Scientist: The target is a blue (type 1) copper domain-containing protein from Trinickia soli.

Target sequence: MLAAPLGAAASEPAKVVVKLVDGGNGHMSLVISPKQIPPGPVEFTIENQSGTIKHEFLFARWQKPDGALPYDEKTQQVQEDAVKGLEGVEDLRPHESVTAQFTLSKGRYVVFCNEPGHYRSGMHADFIVGSAR

Starting minibinder sequence: MERRRRSRVKLDEIPLEKFEEALARAVAAGASEGEELEIYIPISPNATVIFTFPNREAFERYIARLRRQ

The predicted pose of the binder on its target:
Amino acid sequence: MLAAPLGAAASEPAKVVVKLVDGGNGHMSLVISPKQIPPGPVEFTIENQSGTIKHEFLFARWQKPDGALPYDEKTQQVQEDAVKGLEGVEDLRPHESVTAQFTLSKGRYVVFCNEPGHYRSGMHADFIVGSAR
Amino acid sequence: MERRRRSRVKLDEIPLEKFEEALARAVAAGASEGEELEIYIPISPNATVIFTFPNREAFERYIARLRRQ
């Protein structure tokens, strides 16, 4: 009788922690760790560390160097209709944490919050799925 | 509300039906009222949100809070 190897089970999702952080004086940051994962399933644990401000965690493939997203000066937001394939989790209240699983293909990603003003205040980062380039 | 790429999850807009279905799946898998509860809510083919509660009472408090918001 042949025993089927249990090693054929699906690999565990890559575990990524995202911290949405208010820095005071209008500065904000998105800290993501690790900054690079293999292609496939990912589990983001997203922590809004603000005591007062709602945040969100959006991501999309974006291959341009320096990561500048199209931006609307009047709304103070990234122009979401110009960024294809946006995914993520919205409406994280102060101190809220949630875990979300996605499956990501290889590529360079931008990750950010698009509450008005937050992207320009620094709440964004680069994230890589696959080999670094 | 527009379907935003099907993989954008607005936590405040997850339908109660999704939470009820997820609880039912957890109970069918053996979850009891007093043990830790992982609630998996599929949002799209590419996205699942996972909520962890220390027990079913905590789950019910969370749902009640969402309804008040």

The structures and binding effects discussed here all come from prediction, not measurement.

What is the predicted effect of V49->Q + Q69->Y in the binder?

Colleague: Unfavourable: predicted binding suffers, so the starting design stays. Binder V49 grazes target V98, T99 and A100, and binder Q69 hydrogen-bonds to target R93. The variant cannot be placed reliably, so its contacts are unknown. A polar glutamine may suit that largely nonpolar spot poorly.

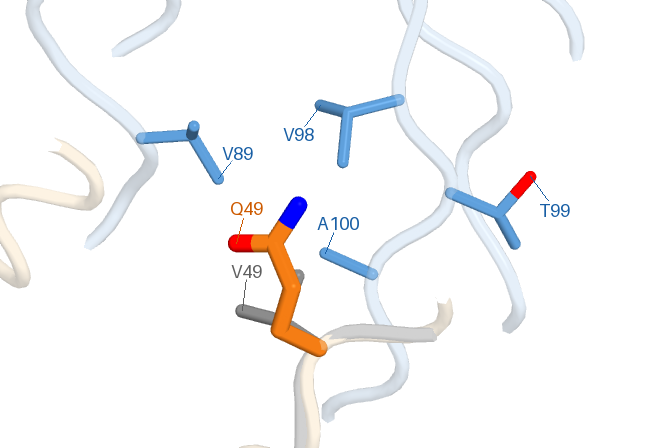
V49->Q laid onto the earlier pose near target V89, V98, T99 and A100, with the old side chain gray, the new one orange and target residues blue. In every panel, a dashed line is a polar contact in that particular model; the text follows the consensus of the predictions, so the two can differ.

Scientist: Is M1->V + T52->H predicted to let the binder engage the target more strongly?

Colleague: Yes, more strongly in the model, and this becomes the best design so far. Neither loop position 1 nor position 52 in the binder's third strand holds a steady target contact before or after, so the contacts don't explain the gain.

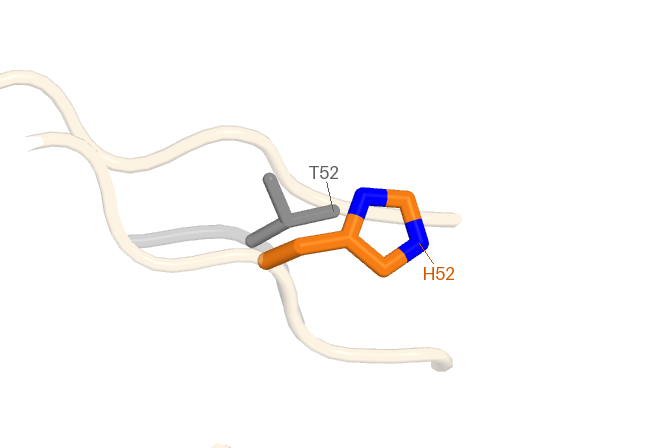
T52->H, with no target residue close enough to draw.

Scientist: Does adding R6->K + L11->S + R65->Q represent a predicted improvement?

Colleague: No, a predicted regression. Binder loop residue L11 nestles against target V89, D91, L92 and V98 and makes a backbone hydrogen bond with E90. Serine trades all that for a hydrogen bond to target E96, while binder K6 and Q65 have no lasting contacts. Lost leucine packing is a plausible cause, though it isn't isolated.

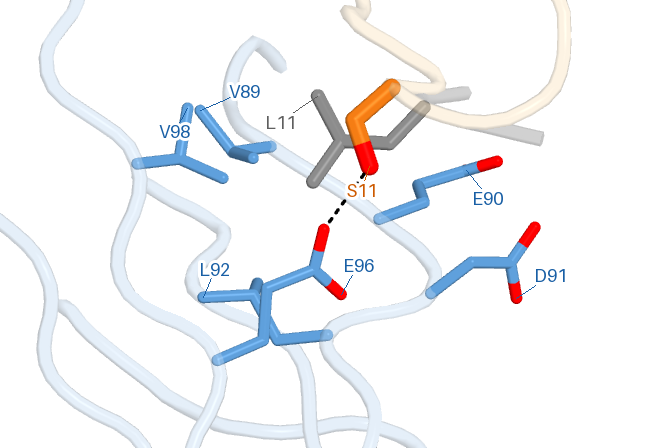
L11->S beside target V89, E90, D91, L92, E96 and V98.

Scientist: Is A47->E + Y62->I tolerated without loss of predicted affinity?

Colleague: No, predicted affinity is lost. A47, in the binder's third strand, rests against target F102, and glutamate gives up that contact. In the binder's second helix, I62 packs against target E96, which tyrosine only brushes. A charged group is probably a poor partner for the target's aromatic ring.

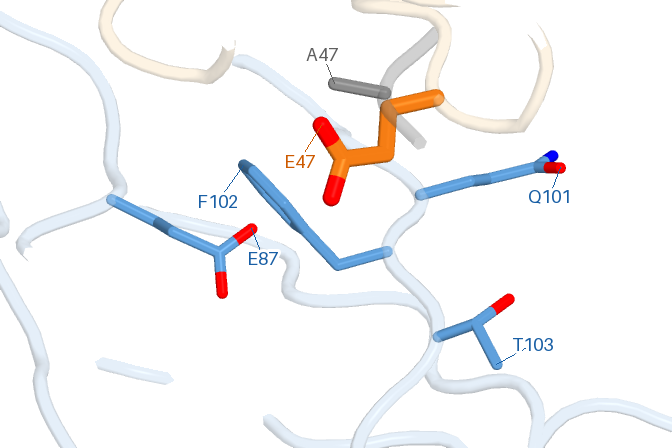
A47->E near target E87, Q101, F102 and T103.

Scientist: Would you expect R6->K + V9->E to destabilise the complex?

Colleague: Yes, it is predicted to be destabilised. V9, in the binder's first strand, forms backbone hydrogen bonds with target G88 and E90 and leans on V89. Glutamate only skims those residues, and binder L11 also loses target V89. Binder K6 merely grazes target E80. An acid on this already acidic edge may disrupt the strand pairing.

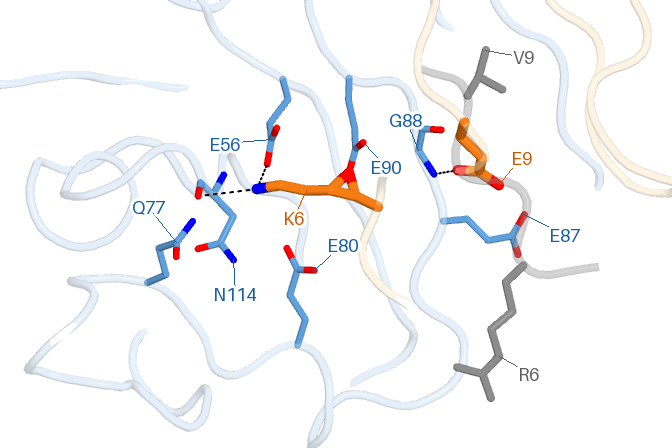
V9->E and R6->K, with target residues including E80, E87, G88 and E90.

Scientist: Give a predicted verdict on A47->L + V49->I: tighter, looser or the same binding?

Colleague: Far tighter in the prediction, making this the best design so far. Binder L47 keeps the contact with target F102, and binder I49 packs against target V89 and A100, where valine has only glancing contacts with T99 and A100. Larger hydrophobic side chains probably fill this patch better, though neither substitution can take the credit alone.

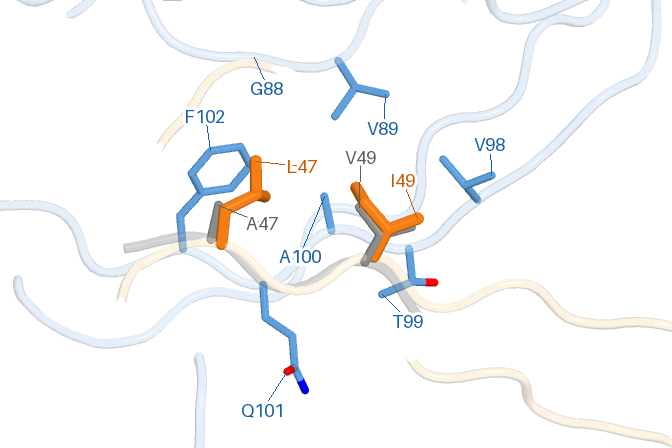
V49->I and A47->L, with target residues including V89, A100 and F102.

Scientist: On that background, how would you characterise Y62->L + R65->A?

Colleague: Unfavourable: computed binding weakens. R65, on the binder's second helix, forms a salt bridge with target E96 and lies against R93 despite their like charges. Binder Y62 lightly touches target E96. Neither replacement keeps a steady contact, which suggests that this helix contributes some grip.

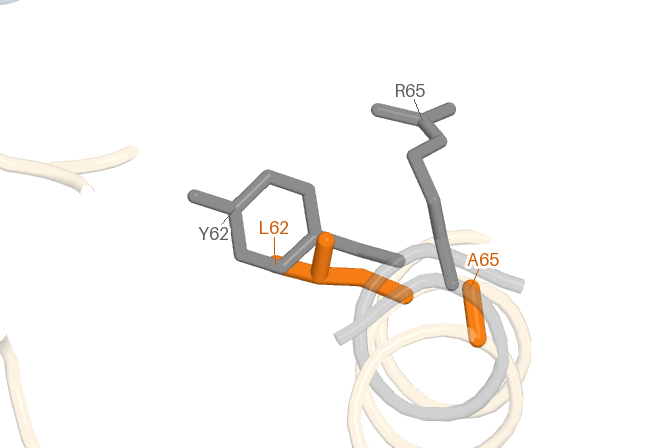
R65->A and Y62->L, with the old binder laid onto the new pose and no target residue near enough to draw.

Scientist: Will I49->V + F51->S + R65->K make the modelled binder engage more strongly?

Colleague: No, it is predicted to engage far less strongly. Binder V49 falls back to light contacts, S51 loses the phenylalanine's packing against target V98, and binder K65 fails to keep the salt bridge to target E96. Stripping hydrophobic bulk from the third strand probably matters, but the helix change may share the blame.

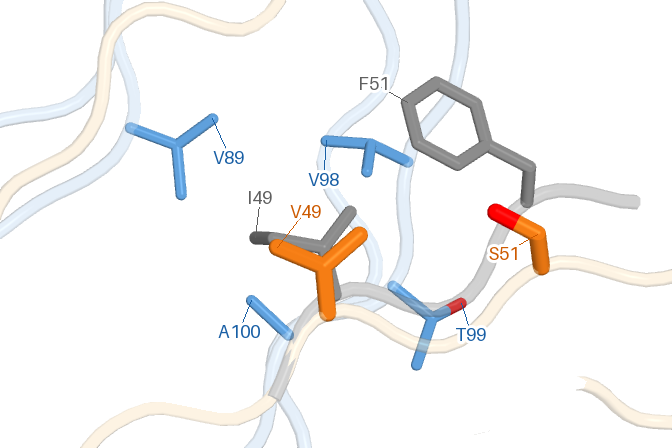
I49->V and F51->S beside target V89, V98, T99 and A100.

Scientist: Does the E2->L + S7->G + P54->R variant improve predicted binding?

Colleague: No, predicted binding is about level, so the best design so far stays. Binder G7 loses serine's contact with target F102 but keeps the backbone hydrogen bond to G88, which needs no side chain. Binder loop positions 2 and 54 have no steady partner on the target either way.

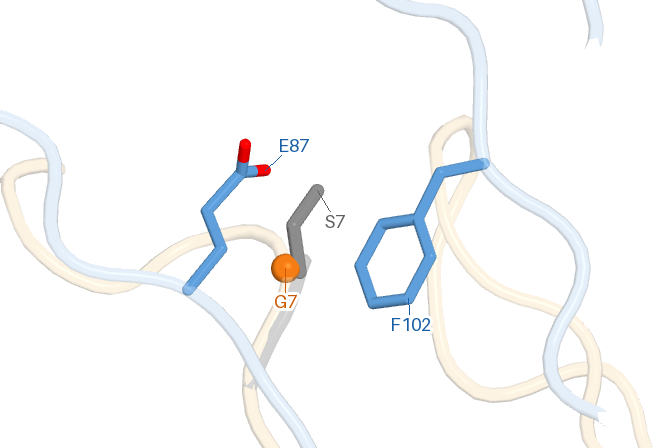
S7->G near target E87 and F102.

Scientist: Is R5->E + R6->Q tolerated without loss of computed affinity?

Colleague: Yes, computed affinity is roughly unchanged, though the pair isn't carried forward. Neither binder loop position engages the target consistently before or after, which probably explains why removing their positive charges matters little.

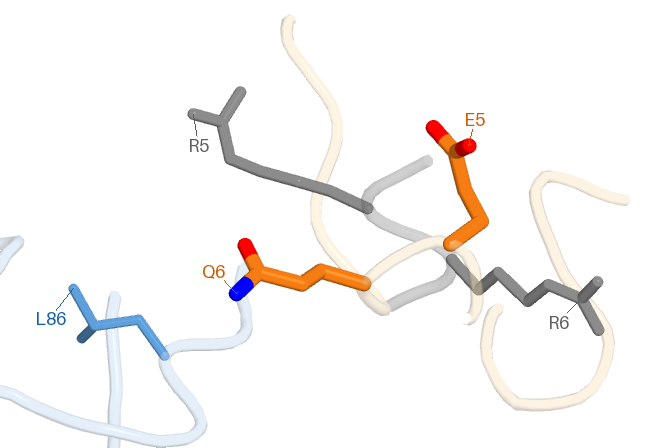
R6->Q and R5->E near target L86.

Scientist: Would you expect R8->G + D12->P to make the complex less stable?

Colleague: Yes, lower stability is expected. Binder R8 reaches from the first strand to lie on target L58 and form salt bridges with E80 and E90; glycine leaves only faint contacts. Binder P12 still touches target D91 but lacks aspartate's salt bridge to R93. Both substitutions remove charge pairs, so either could be responsible.

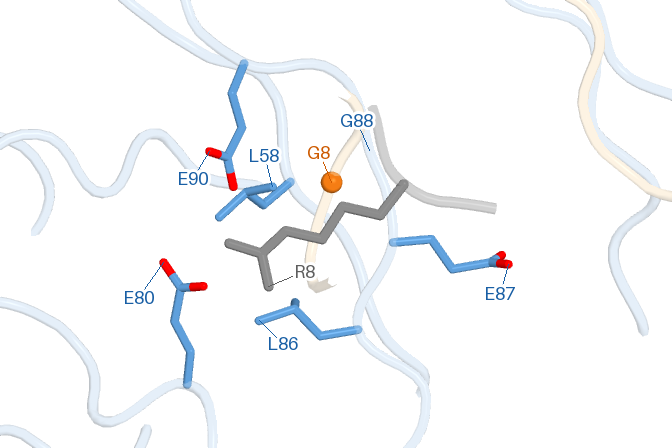
R8->G, with target residues including L58, E80 and E90.

Scientist: What is the predicted verdict on K10->L + R65->Y: tighter, looser or the same?

Colleague: Far looser, by prediction. Binder K10 lies along target E90 and D91, whereas leucine contacts only E90. Binder Y65 stays against target R93 without bridging to E96, and binder D12 loses its salt bridge too. This acidic stretch of the target may be a poor match for uncharged replacements.

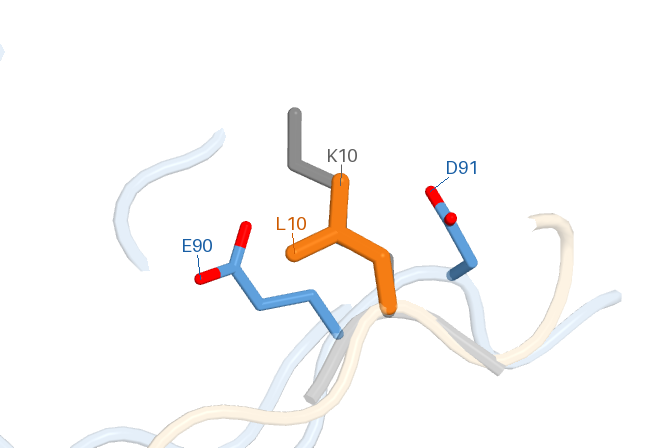
K10->L beside target E90 and D91.

Scientist: Characterise the predicted effect of L11->F + I50->V.

Colleague: Very unfavourable: predicted binding suffers greatly. Binder L11 sits among target V89, L92 and V98, while binder I50 pairs its backbone with target T99 and packs against T99 and Q101. No trustworthy pose emerges for the variant, so it is only a guess that the ring is too bulky or the valine too short.

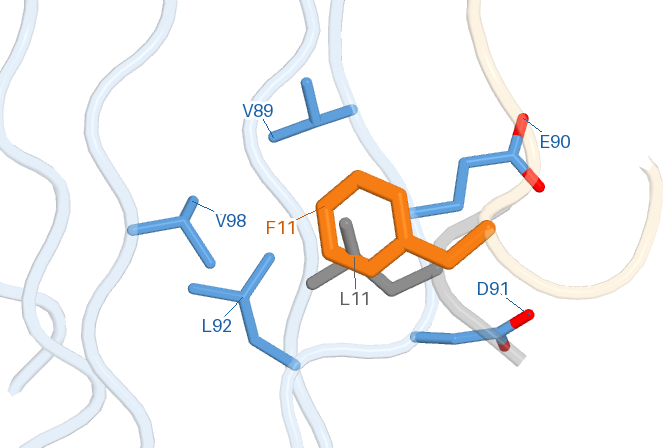
L11->F with target V89, E90, D91, L92 and V98.

Scientist: Will K10->W + D12->E + F51->E strengthen the predicted engagement?

Colleague: No, it is predicted to be much weaker. Binder W10 retains packing with target E90 and D91 and adds a hydrogen bond to E90, and binder E12 preserves the bridge to target R93. However, binder E51 hardly reaches target V98, which phenylalanine packs against. Placing charge at that hydrophobic contact is a likely but unproven cause.

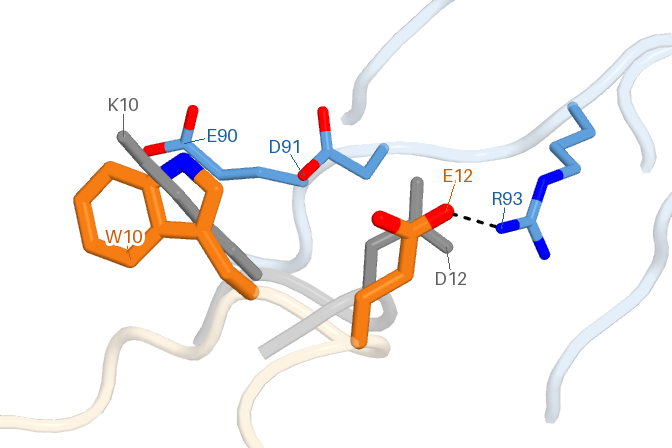
D12->E and K10->W beside target E90, D91 and R93.

Scientist: Is R8->E + L47->F an improvement in modelled binding?

Colleague: No, modelled binding regresses. Binder E8 puts negative charge beside target E80 and E90 in place of arginine's salt bridges, and binder S7 loses its backbone bond to target G88. Binder F47 reaches target V89 as well as F102, but repulsion along the first strand may outweigh any benefit.

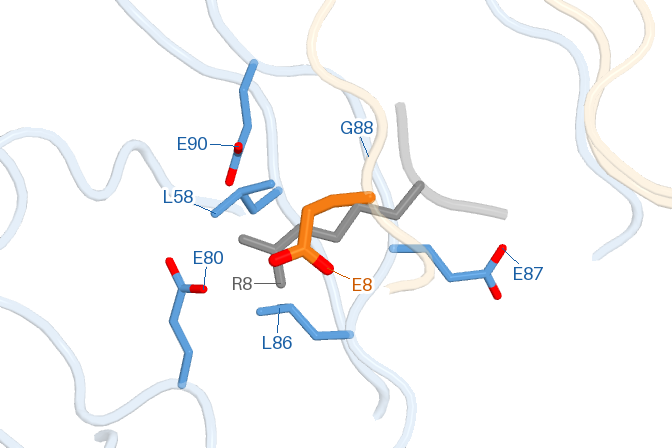
R8->E, with target residues including L58, E80, G88 and E90.

Scientist: Can the binder take K10->R + L47->F + Y62->L without losing predicted affinity?

Colleague: No, predicted affinity falls sharply, even though binder R10 gains salt bridges to target E90 and D91. Binder F47 again touches target V89 and F102, but neighbouring binder I49 loses target A100, and binder L62 has no steady contact. The ring might crowd its neighbour, though the contacts don't fully explain so large a loss.

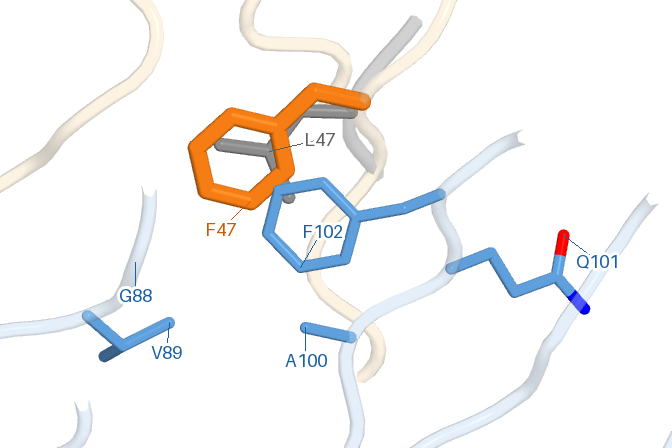
L47->F near target G88, V89, A100, Q101 and F102.

Scientist: Would you expect S7->N + L16->V + S32->R to destabilise the complex?

Colleague: No, it is predicted to be stabilised, and this becomes the best design so far. Binder N7 keeps the backbone bond to target G88 and exchanges serine's contact with F102 for packing and a hydrogen bond with E87. An amide suits that acidic partner and may explain the gain. Binder positions 16 and 32 make no steady target contact, but could act through the fold.

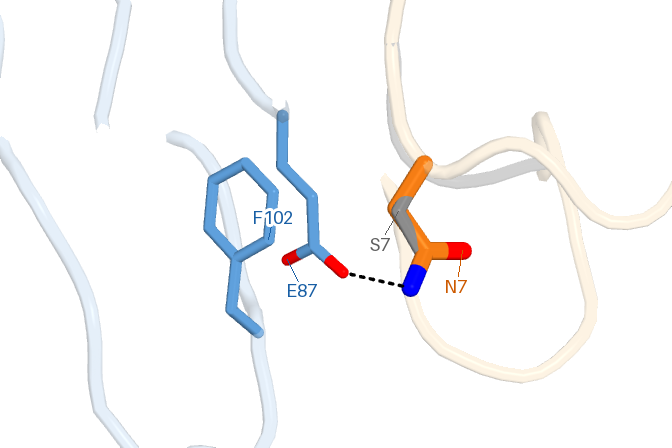
S7->N near target E87 and F102.

Scientist: From there, is L11->R + L47->I predicted to bind tighter, looser or the same?

Colleague: Much looser in the model. Binder R11 forms a salt bridge with target E96 and still touches V98, but loses leucine's contacts from V89 through L92. Binder N7 also loses its hydrogen bonds, while I47 stays on target F102. A new charge pair apparently cannot replace leucine's close fit, although I47 may contribute to the loss.

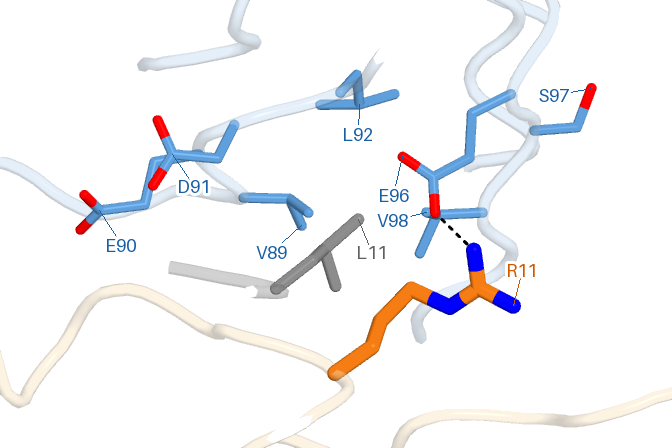
L11->R, with target residues including V89, L92, E96 and V98.

Scientist: What effect is N7->G + L37->V + Y62->K predicted to have?

Colleague: Neutral: predicted binding is about the same, so the best design so far stands. Binder G7 hydrogen-bonds to target E87 and G88 through its backbone, and binder K62 replaces tyrosine's hydrogen bond to target E96 with a salt bridge. Binder position 37 stays off the interface. The polar links seem to be preserved by other means.

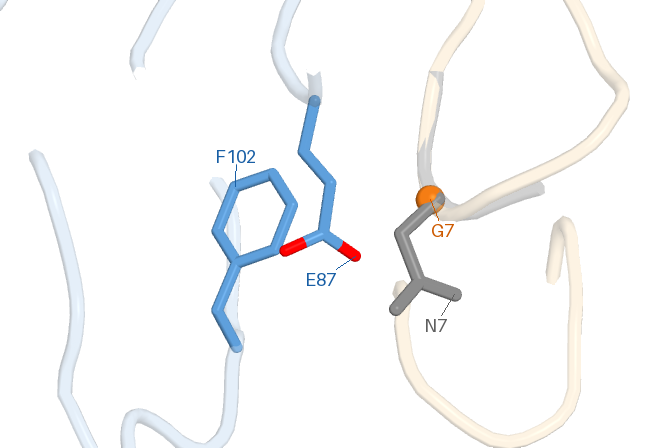
N7->G near target E87 and F102.

Scientist: Which design comes out best overall?

Colleague: The one carrying M1->V + S7->N + L16->V + S32->R + A47->L + V49->I + T52->H. It is predicted to bind far better than the starting design, with a confidently modelled interface.

Its sequence: VERRRRNRVKLDEIPVEKFEEALARAVAAGAREGEELEIYIPISPNLTIIFHFPNREAFERYIARLRRQ

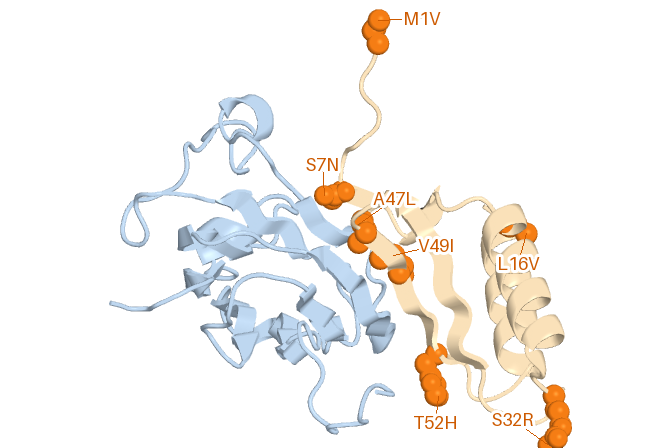
The whole final complex, with the target pale blue, the binder pale orange and side chains that differ from the start as orange spheres.

Scientist: What does this target want from a binder?

Colleague: The predictions favour backbone pairing along two stretches: binder residues 7, 9 and 11 with target G88 and E90, and binder residues 48 and 50 with target Q101 and T99. Around these they favour well-fitted hydrophobic side chains. Binder V9 and L11 cover target V89 and L92, while binder L47, I49 and F51 cover target F102, A100 and V98. The largest predicted gain comes from leucine at 47 and isoleucine at 49 together.

At the polar rim, the favoured design pairs binder R8 with target E80 and E90, and binder D12 with target R93, and retains binder K10 and R65. Binder position 7 is more forgiving, accepting serine, asparagine or glycine, and position 62 does best in designs with tyrosine or lysine facing target E96.

The predictions argue against charged or polar replacements at the hydrophobic positions, an acid at binder position 8, and phenylalanine at 11 or 47. Extra salt bridges don't rescue designs that lose key packing. Because the substitutions come in groups, each preference at a single position remains an inference.